# Antibody Fv design against a DUF3108 domain protein

The target was a DUF3108 domain-containing protein from Bdellovibrionales, or possibly one domain of it.

Target sequence: MGVERLTWQVGDSANYNVNMGFIQGTMEMVVASVGADGIWMHQNVDLGFAGKQEIKTLIDAETGAIKKMIVNGKEEQVPDQNIEVISTNQEQVTVPAGTFDSMHVVAREQGKSEDINIWANPLVVPMSGMLKQVAPGPMGEITIECTAFHRN

The site spanned strands rich in methionine and other hydrophobic residues, along with loops bearing both nonpolar and charged side chains. The binder, an antibody Fv, engaged it mainly through CDR-H3.

Starting design: VH: QVQLVQSGAEVKKPGASVKLSCKASGFTSTREYISWVRQAPGQGLEWMGEINPKYGTTNYAQKFQGRVTITADTSTSTAYMELSSLRSEDTAVYYCARSELFTVPGFHILLRLGFDSWGQGTLVTVSS VL: DIQMTQSPSSLSASVGDKVTITCHASQGIKSKLAWYQQKPGKAPKPLIYAASYLVSGVPSRFSGGGSGADYTLTISSLQPEDFATYYCQQNDLSSWTFGQGTKVEIK

Predicted complex (target, then binder):
């Protein structure tokens, strides 16, 4: 894992439903460019009445780390999340895009007591492979589910 | 629950500076911000600026740009606000307040909701 | 800068009355709005985030609504402990702006 260069391709995409309590929104992610500086990902988030965000991230192709983040045209500090993996398990997950084999990861932010649940399969969904996430949020539980994806 | 405890009342003369402190029970996240908000007698709330204590980055309201300096010391979990060139109009209760930048892990959706904890306030009186 | 204007600046009401306070933004703010309650000599406390999300522990008689540039705080049945000044607050990622406040007095 850790020494392999990311092989994401321009046009790789994944789309999601985002539920944040009473807010129901969507998110579209796409690899916009691949170059010497890394991989630019574009992410369009529509939270309905809570607004829209255009997020661009520059990803280090060797490490997967975020080097730069631009939100609505303004460079922002990349947030540190300090996530600890608690457990992993293989299981199937059903999302609007279909039913897939997944790695179910239970994680927790350092200093917090609530779990983050992630279902991923990078062999299926491009980029990080995210199929589903359930996490605590400031307005209740957040659920993100893949609705579509495309691998070039 | 984060608790914010502020320094005691100050009496200053015009032209002086004042530096107030706001001690938190801890700064546990790189997504936490401490804001300073003031309230002149009989008046409303006025946001002055903020700091992210872990990164040291600041944002100031345009009205206070050049007069306010906000700093933090993570080893003592304390934020500071210094206001220079004081005038009688700066007589107010000064609050510190906490907010959190929420982000969805792996997707970096950014959301700020508001101030979830407030200090007790510090009266600053500017008089000759 | 976004300007926030509250209406009315003050009101008197009786226990049990329905009270509505409005907040007008100088441009659309997409529900990026909070409401706070402040009692004399005390720090403000949050009531509502995101225009309509009731903060945990706040009584259900408080509710928020609106969209675009126009928002409301409603107290469905005013109680004696609701005597206070109420502030709306908008945010973006790097700044905050308060309305001028609405004082609610018990008649």

Numbering is sequential along each chain. All structures and changes in binding were computed, and none was measured in the lab. Each mutant was made from the best design so far, called the parent.

## Mutant 1

With heavy-chain R to Y at position 31 and I to T at position 109, predicted recognition of the target was far poorer than in the parent. In CDR-H1, R31 had formed a salt bridge with target E109, while I109 in CDR-H3 had rested on target M27 and V45. Losing either the charge or the nonpolar surface may have hurt, but the mutant could not be placed reliably.

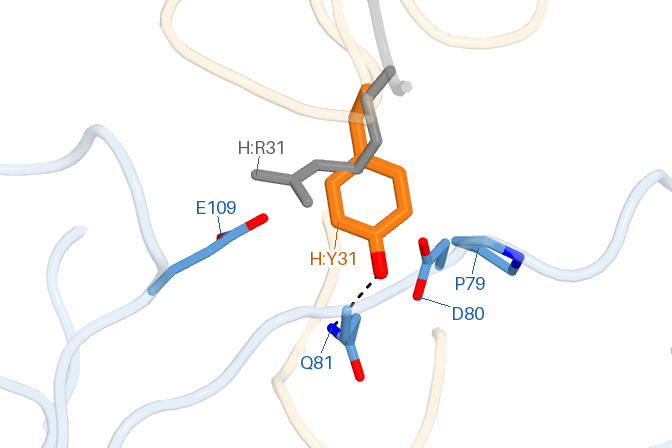
Heavy-chain R to Y at position 31 (old side chain gray, new orange), with target P79, D80 and E109 in blue. Only one of the repeated predictions is pictured each time, with dashes for its possible hydrogen bonds; the text counts only contacts that most of the models share.

## Mutant 2

Under heavy-chain T to P at position 103 and F to N at position 107, both in CDR-H3, the interface was predicted to weaken. T103 had met target P79 and Q81, and F107 had sat among target Y16, M27, M29, M130 and I144. A small polar amide probably suited that hydrophobic cluster poorly, though no dependable complex emerged to confirm it.

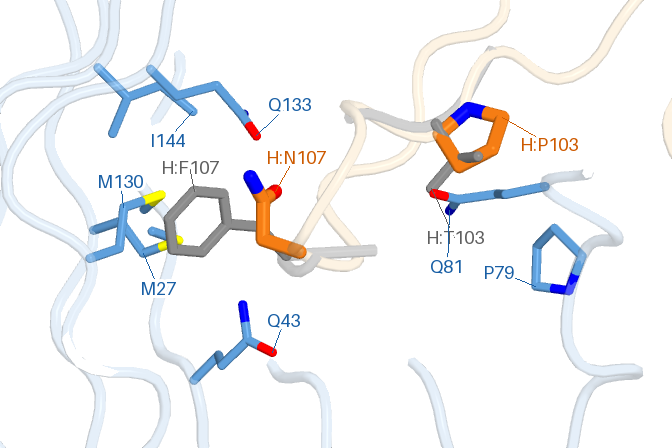
Heavy-chain T to P at position 103 and F to N at position 107, with target M27, P79, Q81 and M130.

## Mutant 3

With light-chain K to D at position 30 and S to L at position 52, predicted binding went up sharply. In CDR-L1, K30 had only grazed target F49, A50 and G51, whereas D30 settled against G51. In CDR-L2, S52 had skimmed target F22, whereas L52 lay against target F49. Leucine on an aromatic ring was a plausible gain, but neither swap was tested alone. This mutant became the parent.

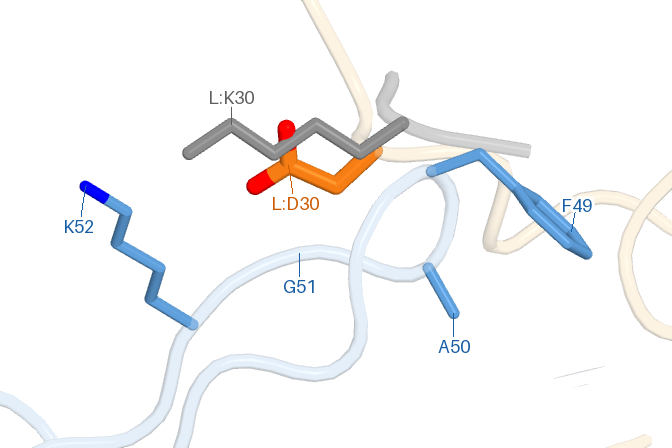
Light-chain K to D at position 30, with target F49, A50, G51 and K52.

## Mutant 4

In the mutant with heavy-chain T to L at position 103 and light-chain L to I at position 93, modelled recognition was poorer. L103 kept threonine's contacts with target P79 and Q81. In CDR-L3, however, I93 lost leucine's hold on target V71 and E76, perhaps because it branches nearer the backbone. Heavy-chain V104 also left target I144.

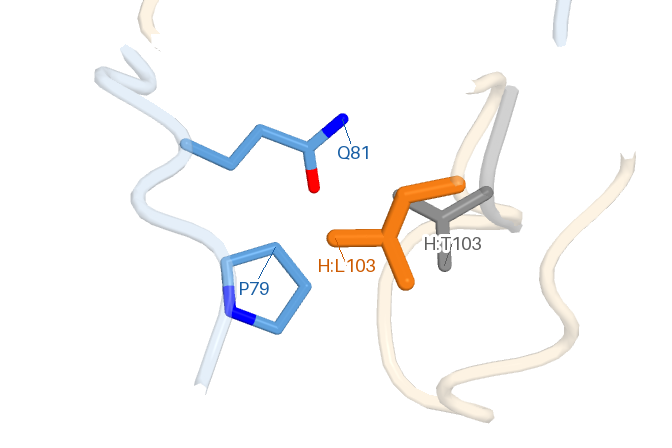
Heavy-chain T to L at position 103, with target P79 and Q81.

## Mutant 5

Under heavy-chain E to M at position 100 and light-chain S to R at position 31, the interface was expected to become much weaker. E100 had formed a salt bridge with target K112, which methionine cannot make. S31 had hydrogen-bonded to the backbone of target F49, where arginine may have been too bulky. The mutant's placement was uncertain.

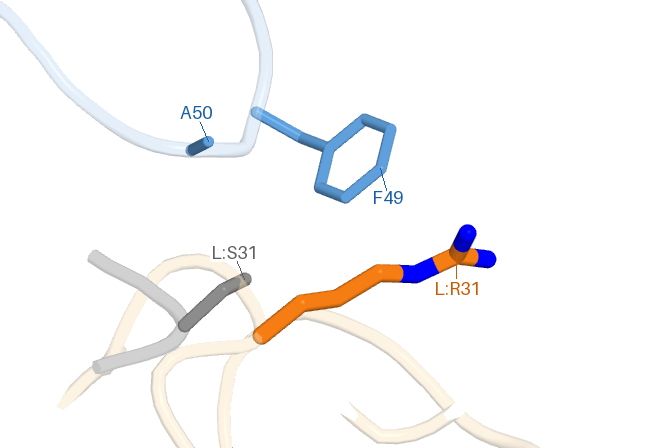
Light-chain S to R at position 31, with target F49 and A50.

## Mutant 6

With heavy-chain F to L at position 102 and I to Y at position 109, computed binding fell steeply. L102 still touched target P138. Y109 kept target V45 but traded M27 for L47, Q53 and a hydrogen bond to the A50 backbone. Meanwhile, heavy-chain F107 lost its backbone hydrogen bond to target Q43, and heavy-chain L111 left target M20, suggesting that the larger ring displaced CDR-H3.

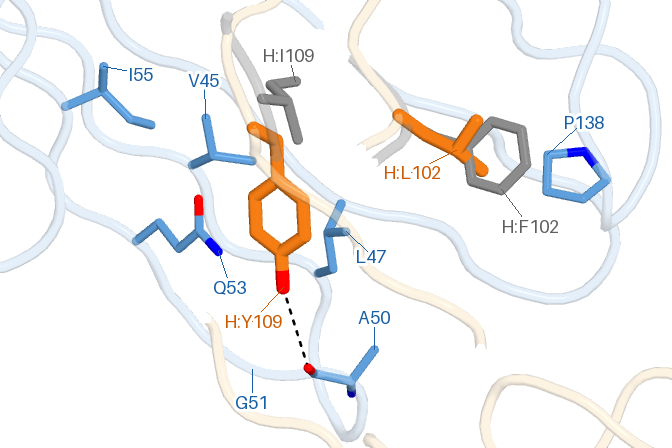
Heavy-chain F to L at position 102 and I to Y at position 109, with target V45, L47, Q53 and P138.

## Mutant 7

With heavy-chain L to G at position 110 and L to F at position 113, predicted recognition was far poorer. Of these CDR-H3 leucines, L110 had contacted target M69 and P79, and L113 target P138 and M139. Glycine removed a nonpolar side chain and may have loosened the loop, but the new contacts could not be established.

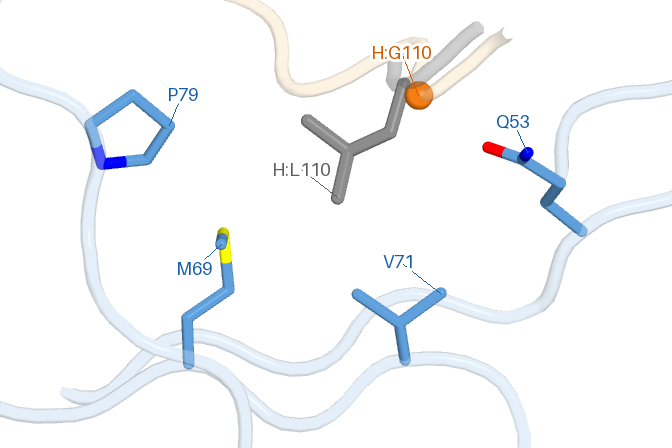
Heavy-chain L to G at position 110, with target Q53, M69 and P79.

## Mutant 8

Under heavy-chain Y to R at position 55 and H to Y at position 108, the modelled interface became neither clearly stronger nor weaker. In CDR-H2, R55 replaced glancing contacts with a hydrogen bond to the backbone of target V78. Y108 kept target I66 and M69, reached P79 and hydrogen-bonded to Q81. These additions brought no evident benefit, and neither swap was kept.

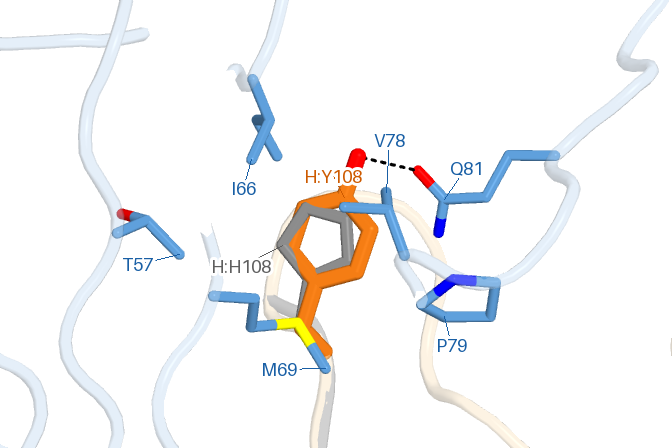
Heavy-chain H to Y at position 108, with target I66, M69, P79 and Q81.

## Mutant 9

With heavy-chain H to G at position 108 and L to K at position 110, predicted binding dropped greatly. Both original residues had leaned on target M69. Removing one side chain and charging the other probably suited this nonpolar patch badly, although the resulting complex was too uncertain to interpret.

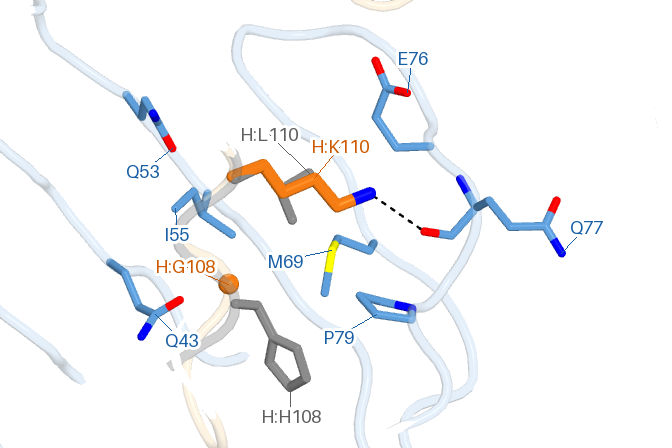
Heavy-chain H to G at position 108 and L to K at position 110, with target Q53, M69 and P79.

## Mutant 10

In the mutant with heavy-chain R to L at position 31 and light-chain Y to Q at position 53, computed recognition was poorer. L31 kept target P79 and added Q81, but gave up the salt bridge to E109. In CDR-L2, the glutamine retained target M139 but lost F22. Either loss could have contributed.

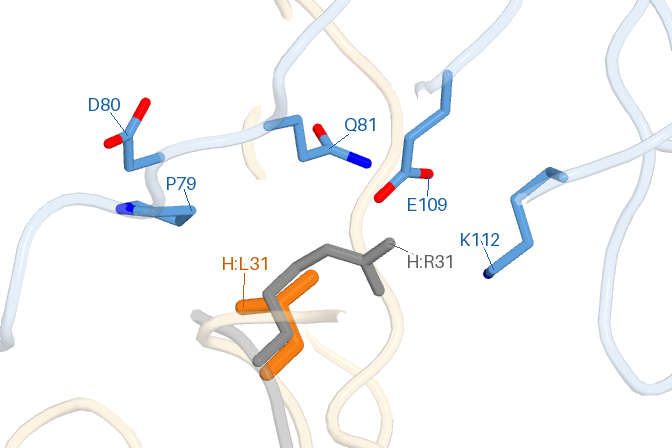
Heavy-chain R to L at position 31, with target P79, Q81 and E109.

## Mutant 11

Under heavy-chain Y to L at position 55 and light-chain Y to W at position 53, the interface was predicted to become far weaker. Position 55 remained peripheral. W53 kept target M139 and exchanged F22 for M20 and I23, while heavy-chain L113 lost target M139. The larger ring may have competed with CDR-H3 for that surface.

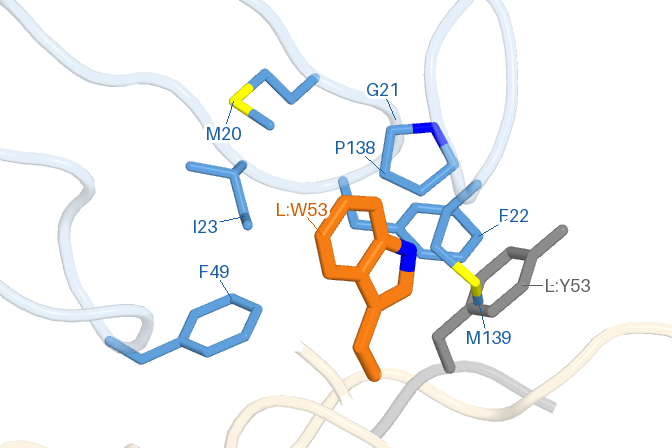
Light-chain Y to W at position 53, with target M20, F22, I23 and M139.

## Mutant 12

With heavy-chain H to N at position 108 and L to Y at position 111, predicted binding went up. N108 kept target M69 but released I66. Y111 preserved leucine's contact with target M20 and added P138, and light-chain S94 gained a hydrogen bond to target K74. Aromatic rings sit well against proline, which may have helped, but the swaps were not separated. This mutant became the parent.

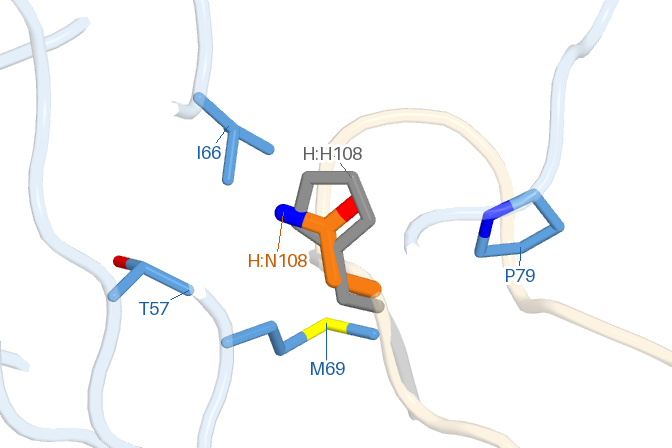
Heavy-chain H to N at position 108, with target I66 and M69.

## Mutant 13

With heavy-chain L to P at position 110 and light-chain S to P at position 95, modelled recognition was far poorer than in the new parent. P110 kept the backbone hydrogen bond to target Q53 but left M69, E76 and P79 to lie against Q53 and V71. Heavy-chain N108 also lost target M69, so proline may have reshaped the loop. Light-chain position 95 made no lasting contact before or after.

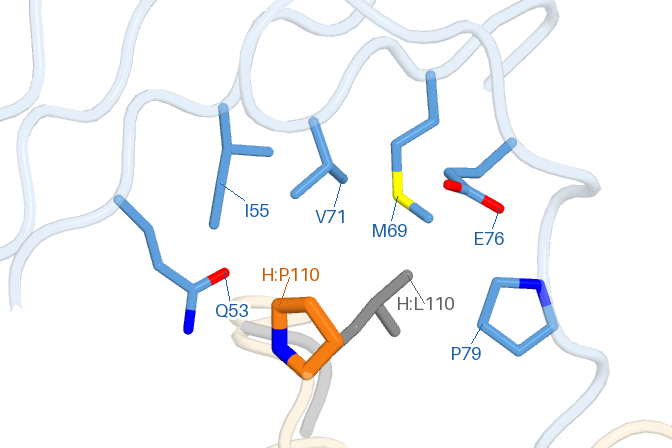
Heavy-chain L to P at position 110, with target Q53, M69, V71 and P79.

## Mutant 14

Under heavy-chain R to K at position 31 and L to P at position 110, the interface was expected to weaken. K31 preserved the contact with target P79 and the salt bridge to E109. P110 again left target M69, E76 and P79, this time for I55 and V71, making proline the likelier cause.

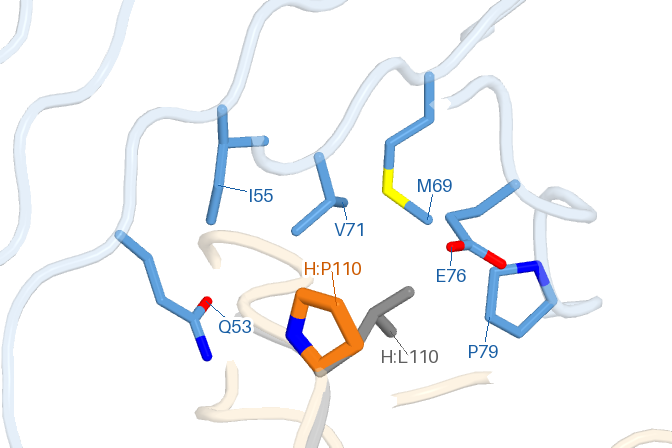
Heavy-chain L to P at position 110, with target I55, M69, V71 and E76.

## Mutant 15

With heavy-chain L to Y at position 110 and light-chain Y to L at position 53, computed binding went down sharply. Y110 kept target M69 and P79 but lost E76, while L53 kept target M139 and added F49. Heavy-chain N108 left target M69, and light-chain L93 left target E76. These modest shifts did not fully explain so large a drop.

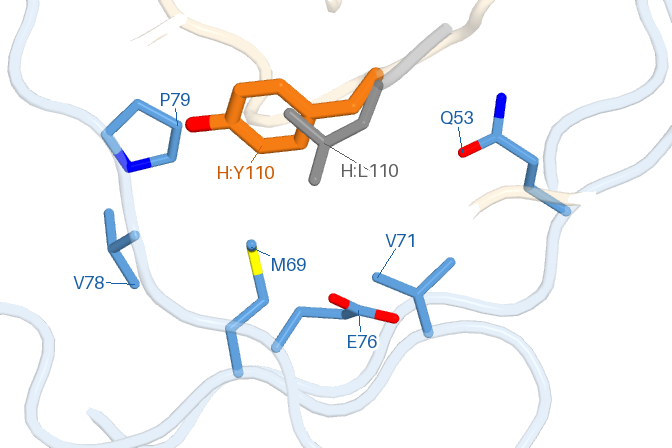
Heavy-chain L to Y at position 110, with target M69, E76 and P79.

## Mutant 16

In the mutant with heavy-chain F to L at position 107 and light-chain Y to D at position 53, predicted recognition was poorer. L107 held target M27, M130 and I144 but no longer reached Y16 or M29. D53 kept target M139 and added F22, placing a charge beside nonpolar residues. Either an underfilled pocket or that mismatch could have mattered.

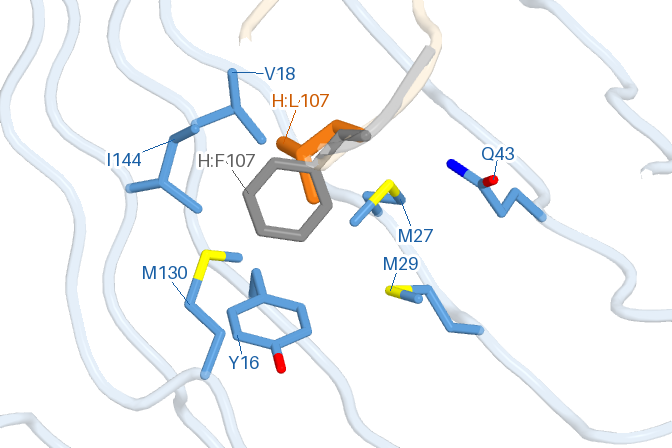
Heavy-chain F to L at position 107, with target Y16, M27, M29, M130 and I144.

## The final design and what the predictions favored

Mutant 12 was the best overall, with predicted binding far better than at the start. It carried light-chain D30 and L52 together with heavy-chain N108 and Y111.

Final design: VH: QVQLVQSGAEVKKPGASVKLSCKASGFTSTREYISWVRQAPGQGLEWMGEINPKYGTTNYAQKFQGRVTITADTSTSTAYMELSSLRSEDTAVYYCARSELFTVPGFNILYRLGFDSWGQGTLVTVSS VL: DIQMTQSPSSLSASVGDKVTITCHASQGIDSKLAWYQQKPGKAPKPLIYAALYLVSGVPSRFSGGGSGADYTLTISSLQPEDFATYYCQQNDLSSWTFGQGTKVEIK

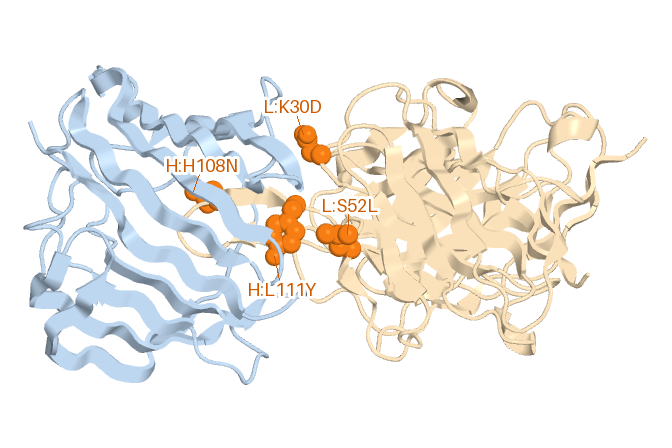
The final complex, with the target pale blue, the binder pale orange and side chains that differ from the start as orange spheres.

Because swaps came in pairs, preferences at single positions remained inferences. The predictions favored a largely hydrophobic CDR-H3, with phenylalanine at heavy-chain 107 in the methionine-rich pocket, isoleucine at 109 against target M27 and V45, and leucine at 110 against target M69 and P79. Heavy-chain 108 was more forgiving, and asparagine there did well alongside tyrosine at 111.

Around that core, the favored design kept heavy-chain R31 opposite target E109 and retained heavy-chain E100 and T103. Its light chain offered short polar side chains at 30 and 31, leucine at 52 against target F49, tyrosine at 53 against target M139, and leucine at 93 against target V71. The predictions disfavored mutants that shrank heavy-chain F107, put threonine or tyrosine at heavy-chain 109, or replaced heavy-chain R31, heavy-chain L110 or light-chain Y53, even when new contacts appeared in exchange.